Q: What is the target, and what is the starting binder?

A: The target is an Amphi-Trp domain-containing protein from Thermodesulfobacteriota, possibly just one domain of it. The binder is a nanobody, numbered sequentially along its chain. All structures and binding outcomes here are computational estimates, and none has been measured.

Q: These are the sequences.

Target: MGREKLLFKSEEKKNSAEIVAFLRNIADKIEQDGSMTLLQGEDRVVLDFPSSMTMEIKVEDEEKRRKGTKRTFEIELEWYPDSDYKQRSVVIE

Starting nanobody: EVQLVESGGGLVQTGDSLRLSCAASGSTSSITSSAWFRQAPGKQRELVARVNNDGYIIYADFAKVRFTISRDTAKQTVYLQMSSLRPEDTAVYYCAVNAKLRRYWGQGTQVTVSS

Computed backbone of the complex, before any changes:
């Protein structure tokens, strides 16, 4: 498992209303399209969402020497895009 | 690269059924989803249905009852079975696949539903 390959990156300052609109758009794409295209300049990636994903939530504080405590809230969705997965039920014995 | 060949469009009457086909060739093992879109004159292109590699299917609200997407993995072909067609279904129907973080489009096939 070597190194991570960066496929798309963006960092923007947004106000609360802009953040809400962006998150609602993501939710709509997952629910209604099962796919999302990220665009910034010439950068374009198309994501296909499977029926289930791992969702990881993390809250961290980091102490910065000049600016004090930085708080980060992270939501991460993970899946294996090349899997030819067939549904398997959990079996209880 | 993936190439798509669509067929099955045409002129039909209200209430008729029609099946669209989309045959894929080239690097088809890299396909992660297959979909049908449509575009009526003066409107934005909209999703009709999508099927992903894990078999997950999403339909647009207008399609949920009347349309069925399916695929034949052996033939690398995706189908759209359309039933109970209405004049508002008149549009150019496009096949699309996603592969290697890109989307590939067919040329489109016209479906015209008359009263």
């Amino acid at each position: 498992m070597g190194r991570e390959k960066l496929l798309f990156k963006s960092e923007e300052k947004k106000n609360s209303a802009e953040i809400v609109a962006f998150l609602r758009n993501i939710a709509d794409k997952i629910e209604q399209d099962g796919s999302m295209t990220l665009l910034q300049g010439e950068d374009r990636v198309v994501l296909d969402f499977p029926s289930s994903m791992t969702m990881e939530i993390k809250v961290e504080d980091e102490e910065k020497r000049r600016k004090g405590t930085k708080r980060t809230f992270e939501i991460e969705l993970e899946w294996y895009p090349d899997s030819d997965y067939k549904q398997r039920s959990v079996v209880i014995e | 690269e993936v190439q798509l060949v669509e067929s099955g469009g045409g002129l039909v009457q209200t209430g008729d059924s029609l099946r669209l086909s989309c045959a894929a060739s080239g690097s088809t093992s890299s396909i992660t989803s297959s979909a049908w879109f449509r575009q009526a004159p003066g409107k934005q292109r909209e999703l009709v249905a999508r099927v992903n590699n894990d078999g997950y299917i999403i339909y647009a609200d207008f399609a949920k009852v009347r349309f069925t997407i399916s695929r034949d993995t052996a033939k690398q072909t995706v189908y759209l079975q359309m039933s109970s067609l209405r004049p508002e279904d008149t549009a150019v129907y496009y096949c699309a696949v996603n592969a290697k973080l890109r989307r590939y489009w067919g040329q489109g096939t016209q479906v015209t539903v008359s009263s």

Where do they meet?

A: The nanobody covers the target's strand around V46 and D48, the following loop at P50 and S51, and a neighboring helix end and strand from Q32 to S35. All three CDR loops take part, along with framework residue L47.

Q: The first step is D54M in CDR2. The aspartate packs on target P50 and hydrogen-bonds to S51. What happens?

A: Computed binding goes up, and the swap is kept. M54 packs against target S83 and D84, while binder N52 loses its hydrogen bond to the target's F49 backbone. Removing a negative charge near an acidic loop may outweigh the lost bonds.

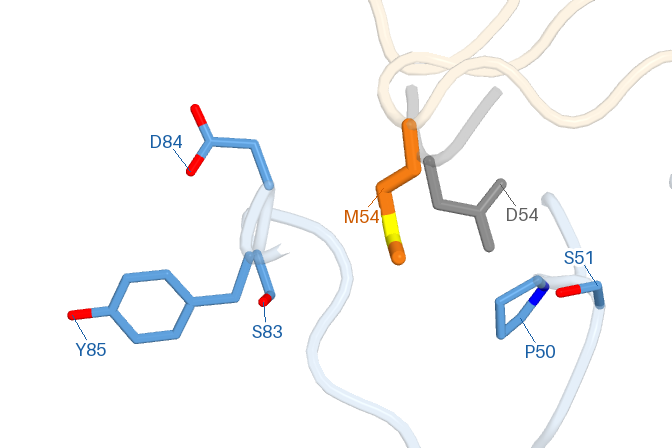
D54M near target P50, S51, S83 and D84, with the old side chain gray, the new one orange and target residues blue. Each close-up shows one of several predicted models, with close polar atoms joined by dashes; the discussion ignores those that don't recur across predictions.

Q: Next come T32S in CDR1 and I57F in CDR2. T32 hydrogen-bonds to and packs on target D48, while I57 has no steady contact.

A: The pair is predicted to bind better, and both carry forward. S32 keeps the hydrogen bond, and F57 makes no steady contact either. Binder N52 regains its bond to F49, and M54 now lies against target D48, F49, P50, W79 and P81. That repacking may explain the gain, but neither swap can be credited alone.

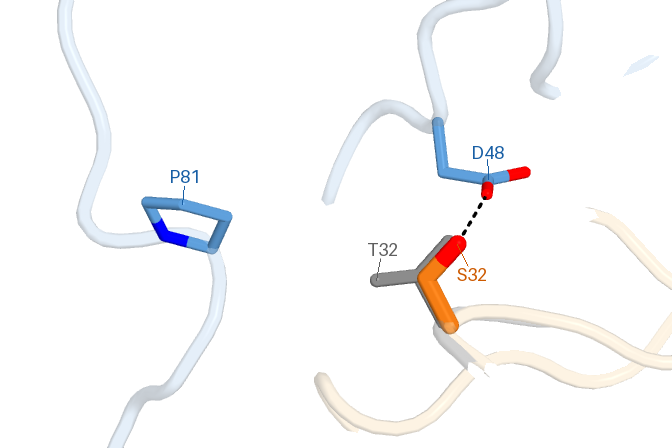
T32S beside target D48 and P81.

Q: What about I58H with L101F? I58 packs on target Q32 and D33. L101, in CDR3, packs on target L7 and V45 and forms a backbone-to-backbone hydrogen bond with V46.

A: Computed binding falls sharply, and the pair is dropped. No reliable binding arrangement emerges. A bulky ring at 101 might disturb the backbone pairing, but the histidine could also be responsible.

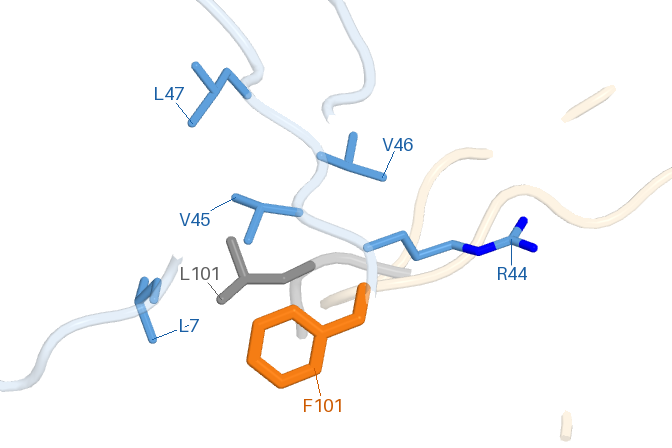
L101F with target L7, V45 and V46.

Q: And N98R? This CDR3 asparagine hydrogen-bonds to target S35 and D48 and packs on V46 and D48.

A: It is expected to hurt badly and is not kept. The complex cannot be placed with confidence. Although arginine could pair with D48 in principle, it is probably too long for this spot.

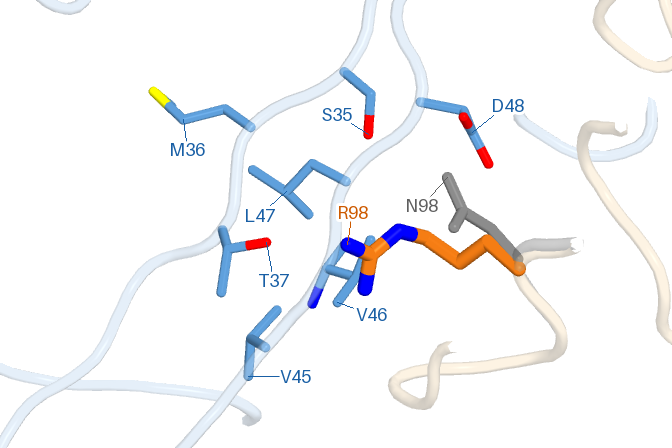
N98R, overlaid on the earlier design's pose, near target S35, V46 and D48.

Q: The next step combines M54D and L101Y. M54 lies on the target patch around F49 and W79, and L101 on L7 and V45.

A: The predicted effect is strongly negative, so both residues stay as they were. With no dependable pose, the cause is uncertain, though two hydrophobic contacts are altered at once.

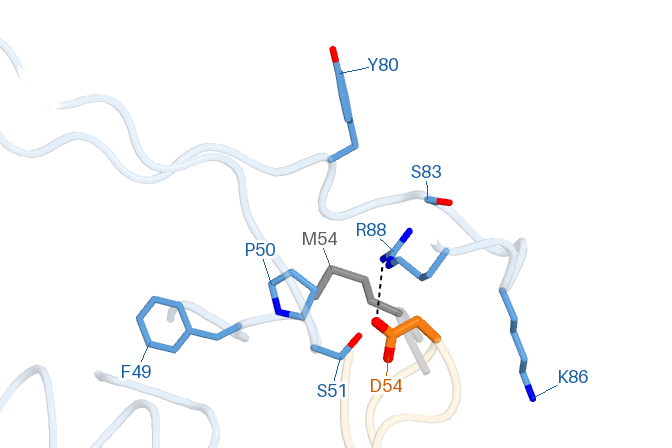
M54D near target F49, P50, S51 and S83.

Q: How do N52Q and L101P fare? N52 bonds to the target's F49 backbone, and L101 pairs with the V46 backbone.

A: This variant is far inferior by the score and is discarded. Its position on the target is unresolved. Proline has no backbone NH to donate, and glutamine may overshoot F49, but the two effects cannot be separated.

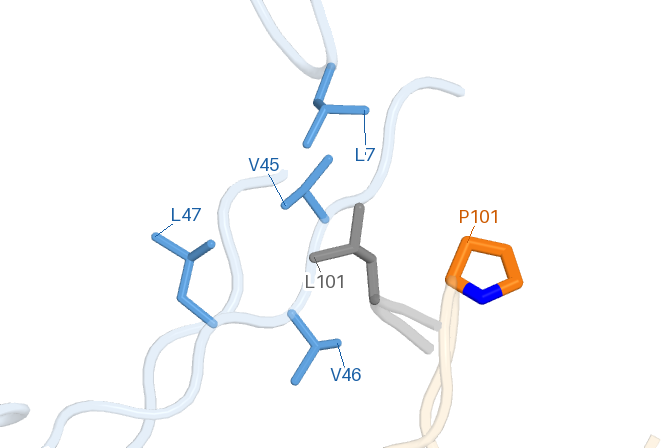
L101P, overlaid on the earlier design's pose, beside target L7, V45 and V46.

Q: What does N53H do? This CDR2 asparagine only grazes target S83 and Y85.

A: Computed binding goes down, so N53 stays. The histidine just brushes target P81, and such faint contacts do not explain the loss.

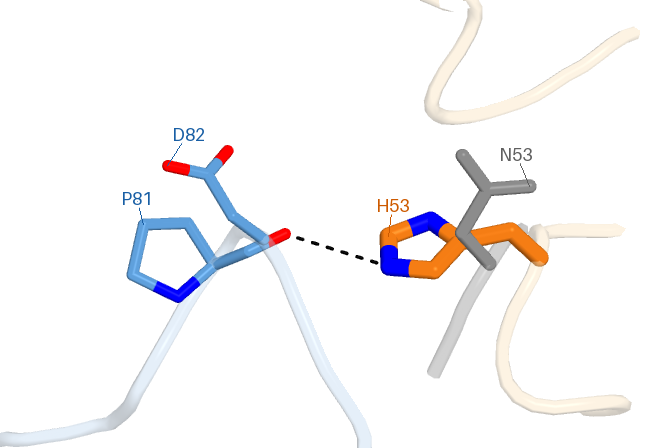
N53H near target P81 and D82.

Q: Now Y56R, also in CDR2. The tyrosine packs on target P50 and S51.

A: It is predicted to bind much better and becomes the best design so far. R56 keeps that packing and adds hydrogen bonds to the target backbone at I30 and F49. Its long chain seems to lie along the loop while its guanidinium tip reaches backbone carbonyls.

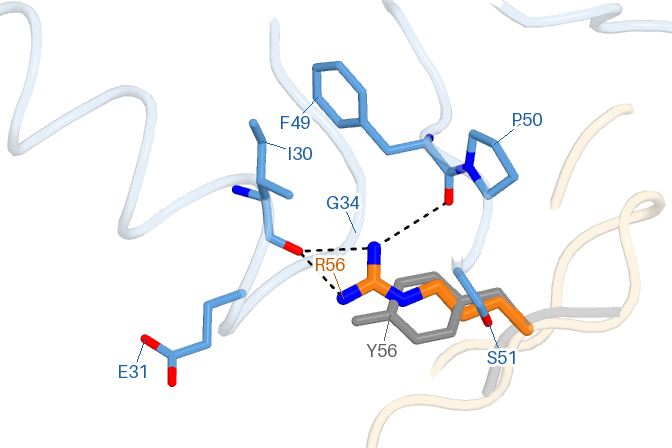
Y56R with target I30, F49, P50 and S51.

Q: With R56 in place, what about M54D alone? The methionine still covers target D48, F49, P50, W79 and P81.

A: Computed binding drops steeply, and M54 stays. The aspartate touches only P50 and the S51 backbone. Binder R50 also loses its packing on target S35, and N53 loses a hydrogen bond it has by now formed to the P81 backbone. A short, charged side chain probably suits this largely nonpolar patch poorly.

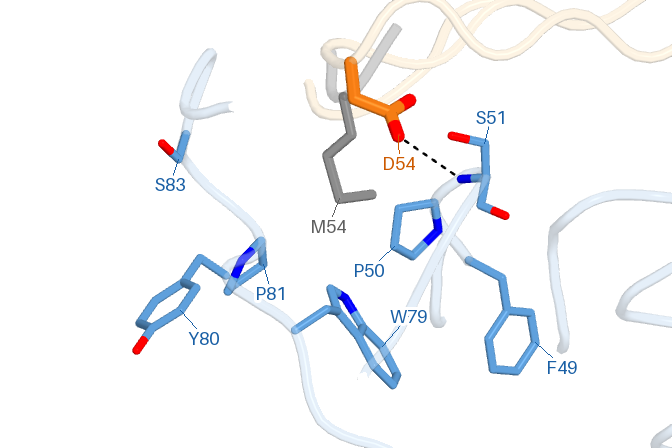
M54D near target F49, P50, S51, W79 and P81.

Q: And R56H? The arginine bonds to the target backbone at I30 and F49 and packs on P50 and S51.

A: The predicted effect is negative, so the swap is set aside. Histidine keeps the packing but makes neither hydrogen bond, probably for lack of reach.

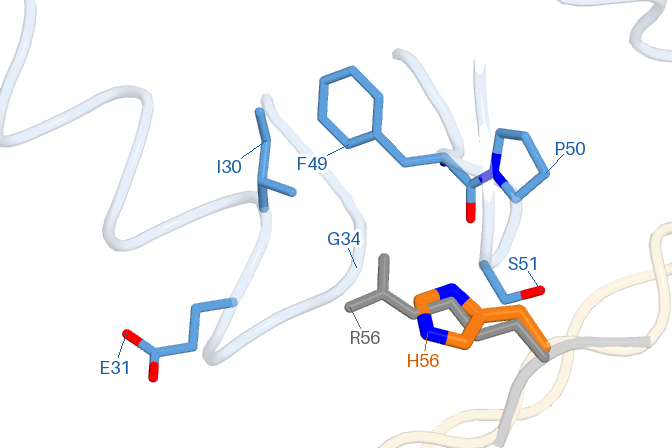
R56H with target I30, F49, P50 and S51.

Q: What if M54V replaces the methionine on the patch from target D48 to P50, W79 and P81?

A: That is expected to hurt and is not carried forward. Valine packs on target S83 and D84 instead, and binder N52 loses its bond to F49. Being hydrophobic is apparently not enough, and methionine's length and flexibility may matter.

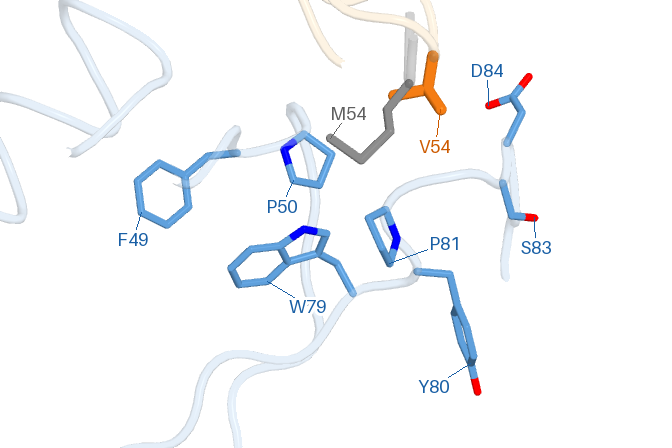
M54V near target F49, W79, S83 and D84.

Q: How about R56I, at the position that touches target I30, F49, P50 and S51?

A: It is predicted to bind far worse, and R56 remains. Isoleucine packs on P50 and S51, but its side chain cannot hydrogen-bond, which likely accounts for much of the loss. Binder N53 also loses its bond to P81.

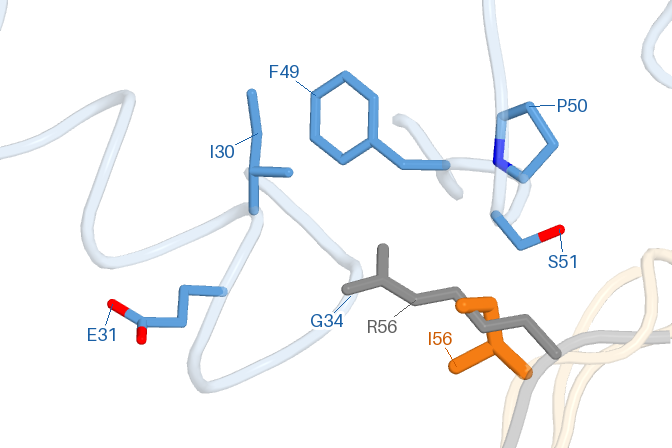
R56I with target I30, F49, P50 and S51.

Q: And R56F, replacing the same arginine with its packing and two backbone bonds?

A: Computed binding goes down a long way, so it is dropped. Phenylalanine keeps only the P50 and S51 packing. Every residue tried here makes that contact, so arginine's hydrogen bonds appear to be what sets it apart.

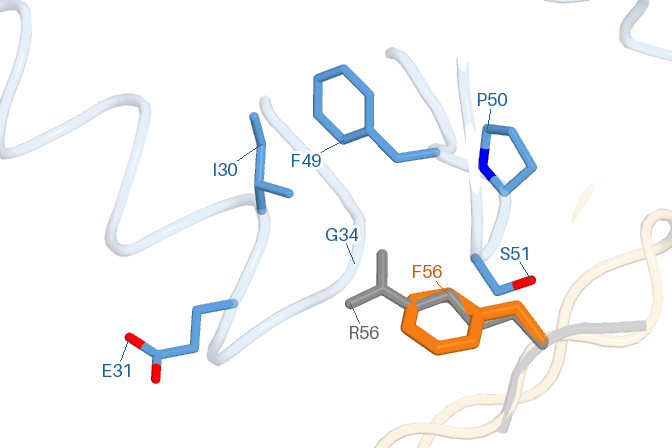
R56F with target I30, F49, P50 and S51.

Q: Next is R50L in CDR2. R50 forms a salt bridge with target D33, bonds to its backbone, and packs on D33 and S35.

A: The variant is inferior by the score and is not kept. Leucine hardly reaches D33 or S35, and binder R103 loses its hydrogen bond to S35. The loss of these polar links is the likely cost.

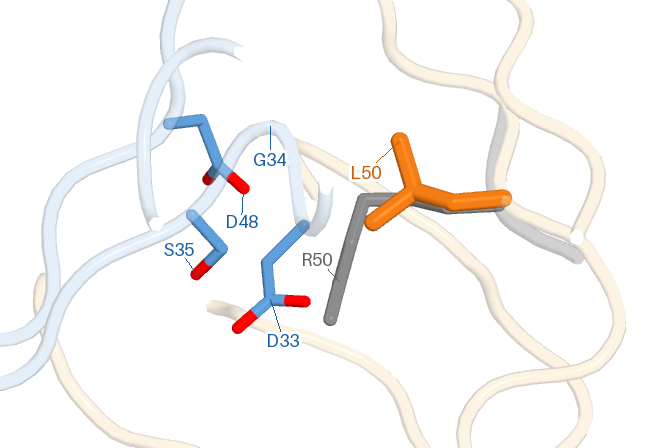
R50L near target D33, S35 and D48.

Q: What about R50K, changing that same partner of target D33 and S35?

A: It is expected to hurt greatly, so R50 stays. Lysine bonds to the D33 backbone and to S35, but its salt bridge is with target D48, and binder L47 loses its packing on D33. Positive charge alone seems insufficient. The contacts do not explain why lysine fares worse than leucine.

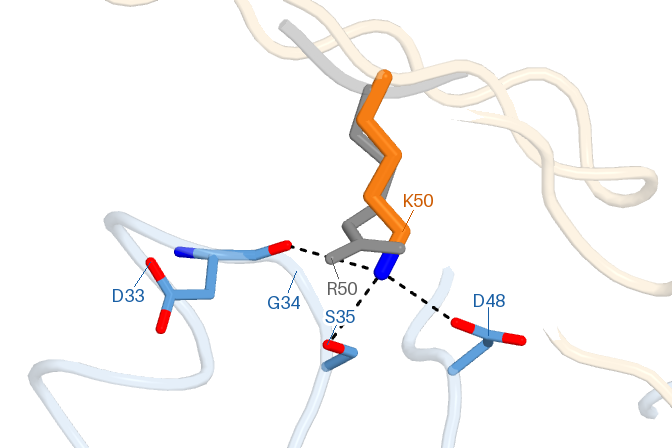
R50K near target D33, S35 and D48.

Q: And N98T with R103L in CDR3? N98 bonds to target S35 and D48 and packs on V46 and D48, while R103 bonds to S35.

A: The predicted effect is heavily negative, and neither is kept. T98 retains only the packing, and L103 just skims target V46. Binder I58 gains contact with G34, but three other links disappear: binder S33 to target D48, R50's salt bridge to D33, and R56 to F49. The polar network seems to unravel, though neither swap is isolated.

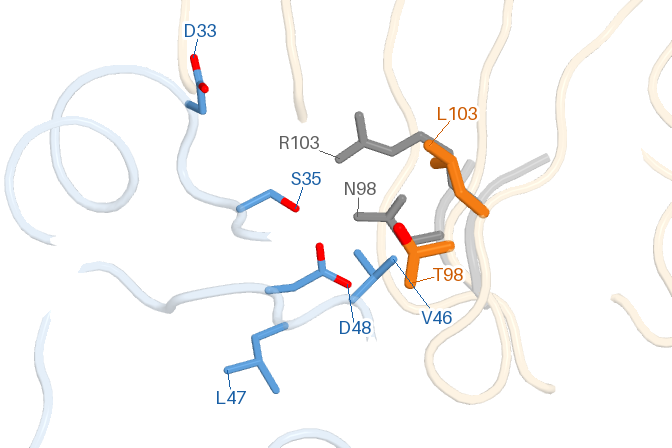
N98T and R103L near target S35, V46 and D48.

Q: Which design comes out best overall?

A: The one carrying T32S, D54M, Y56R and I57F. It is predicted to bind much better than the start, and its modelled interface is moderately confident.

Final nanobody: EVQLVESGGGLVQTGDSLRLSCAASGSTSSISSSAWFRQAPGKQRELVARVNNMGRFIYADFAKVRFTISRDTAKQTVYLQMSSLRPEDTAVYYCAVNAKLRRYWGQGTQVTVSS

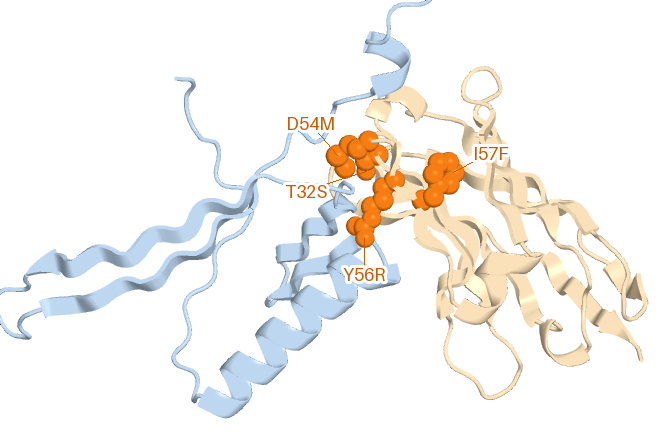
The final complex, with the target pale blue, the binder pale orange and the side chains that differ from the start as orange spheres.

Q: What does this target want from a binder?

A: The predictions favor three long side chains in CDR2: arginine at 56 to reach the target's I30 and F49 backbone, methionine at 54 to cover the patch around F49, P50, W79 and P81, and arginine at 50 to engage D33 and S35. Small polar binder residues surround them: S32, S33 and N98 bond to target D48, and N52 and N53 to the target backbone. Binder N98 and R103 hold target S35, while L101 packs on L7 and V45 and pairs with V46.

The predictions argue against aspartate or valine at 54, rings or isoleucine at 56, leucine or lysine at 50, histidine at 53 and arginine at 98. Keeping binder N52, I58, L101 and R103 looks prudent, though they were only changed in paired swaps.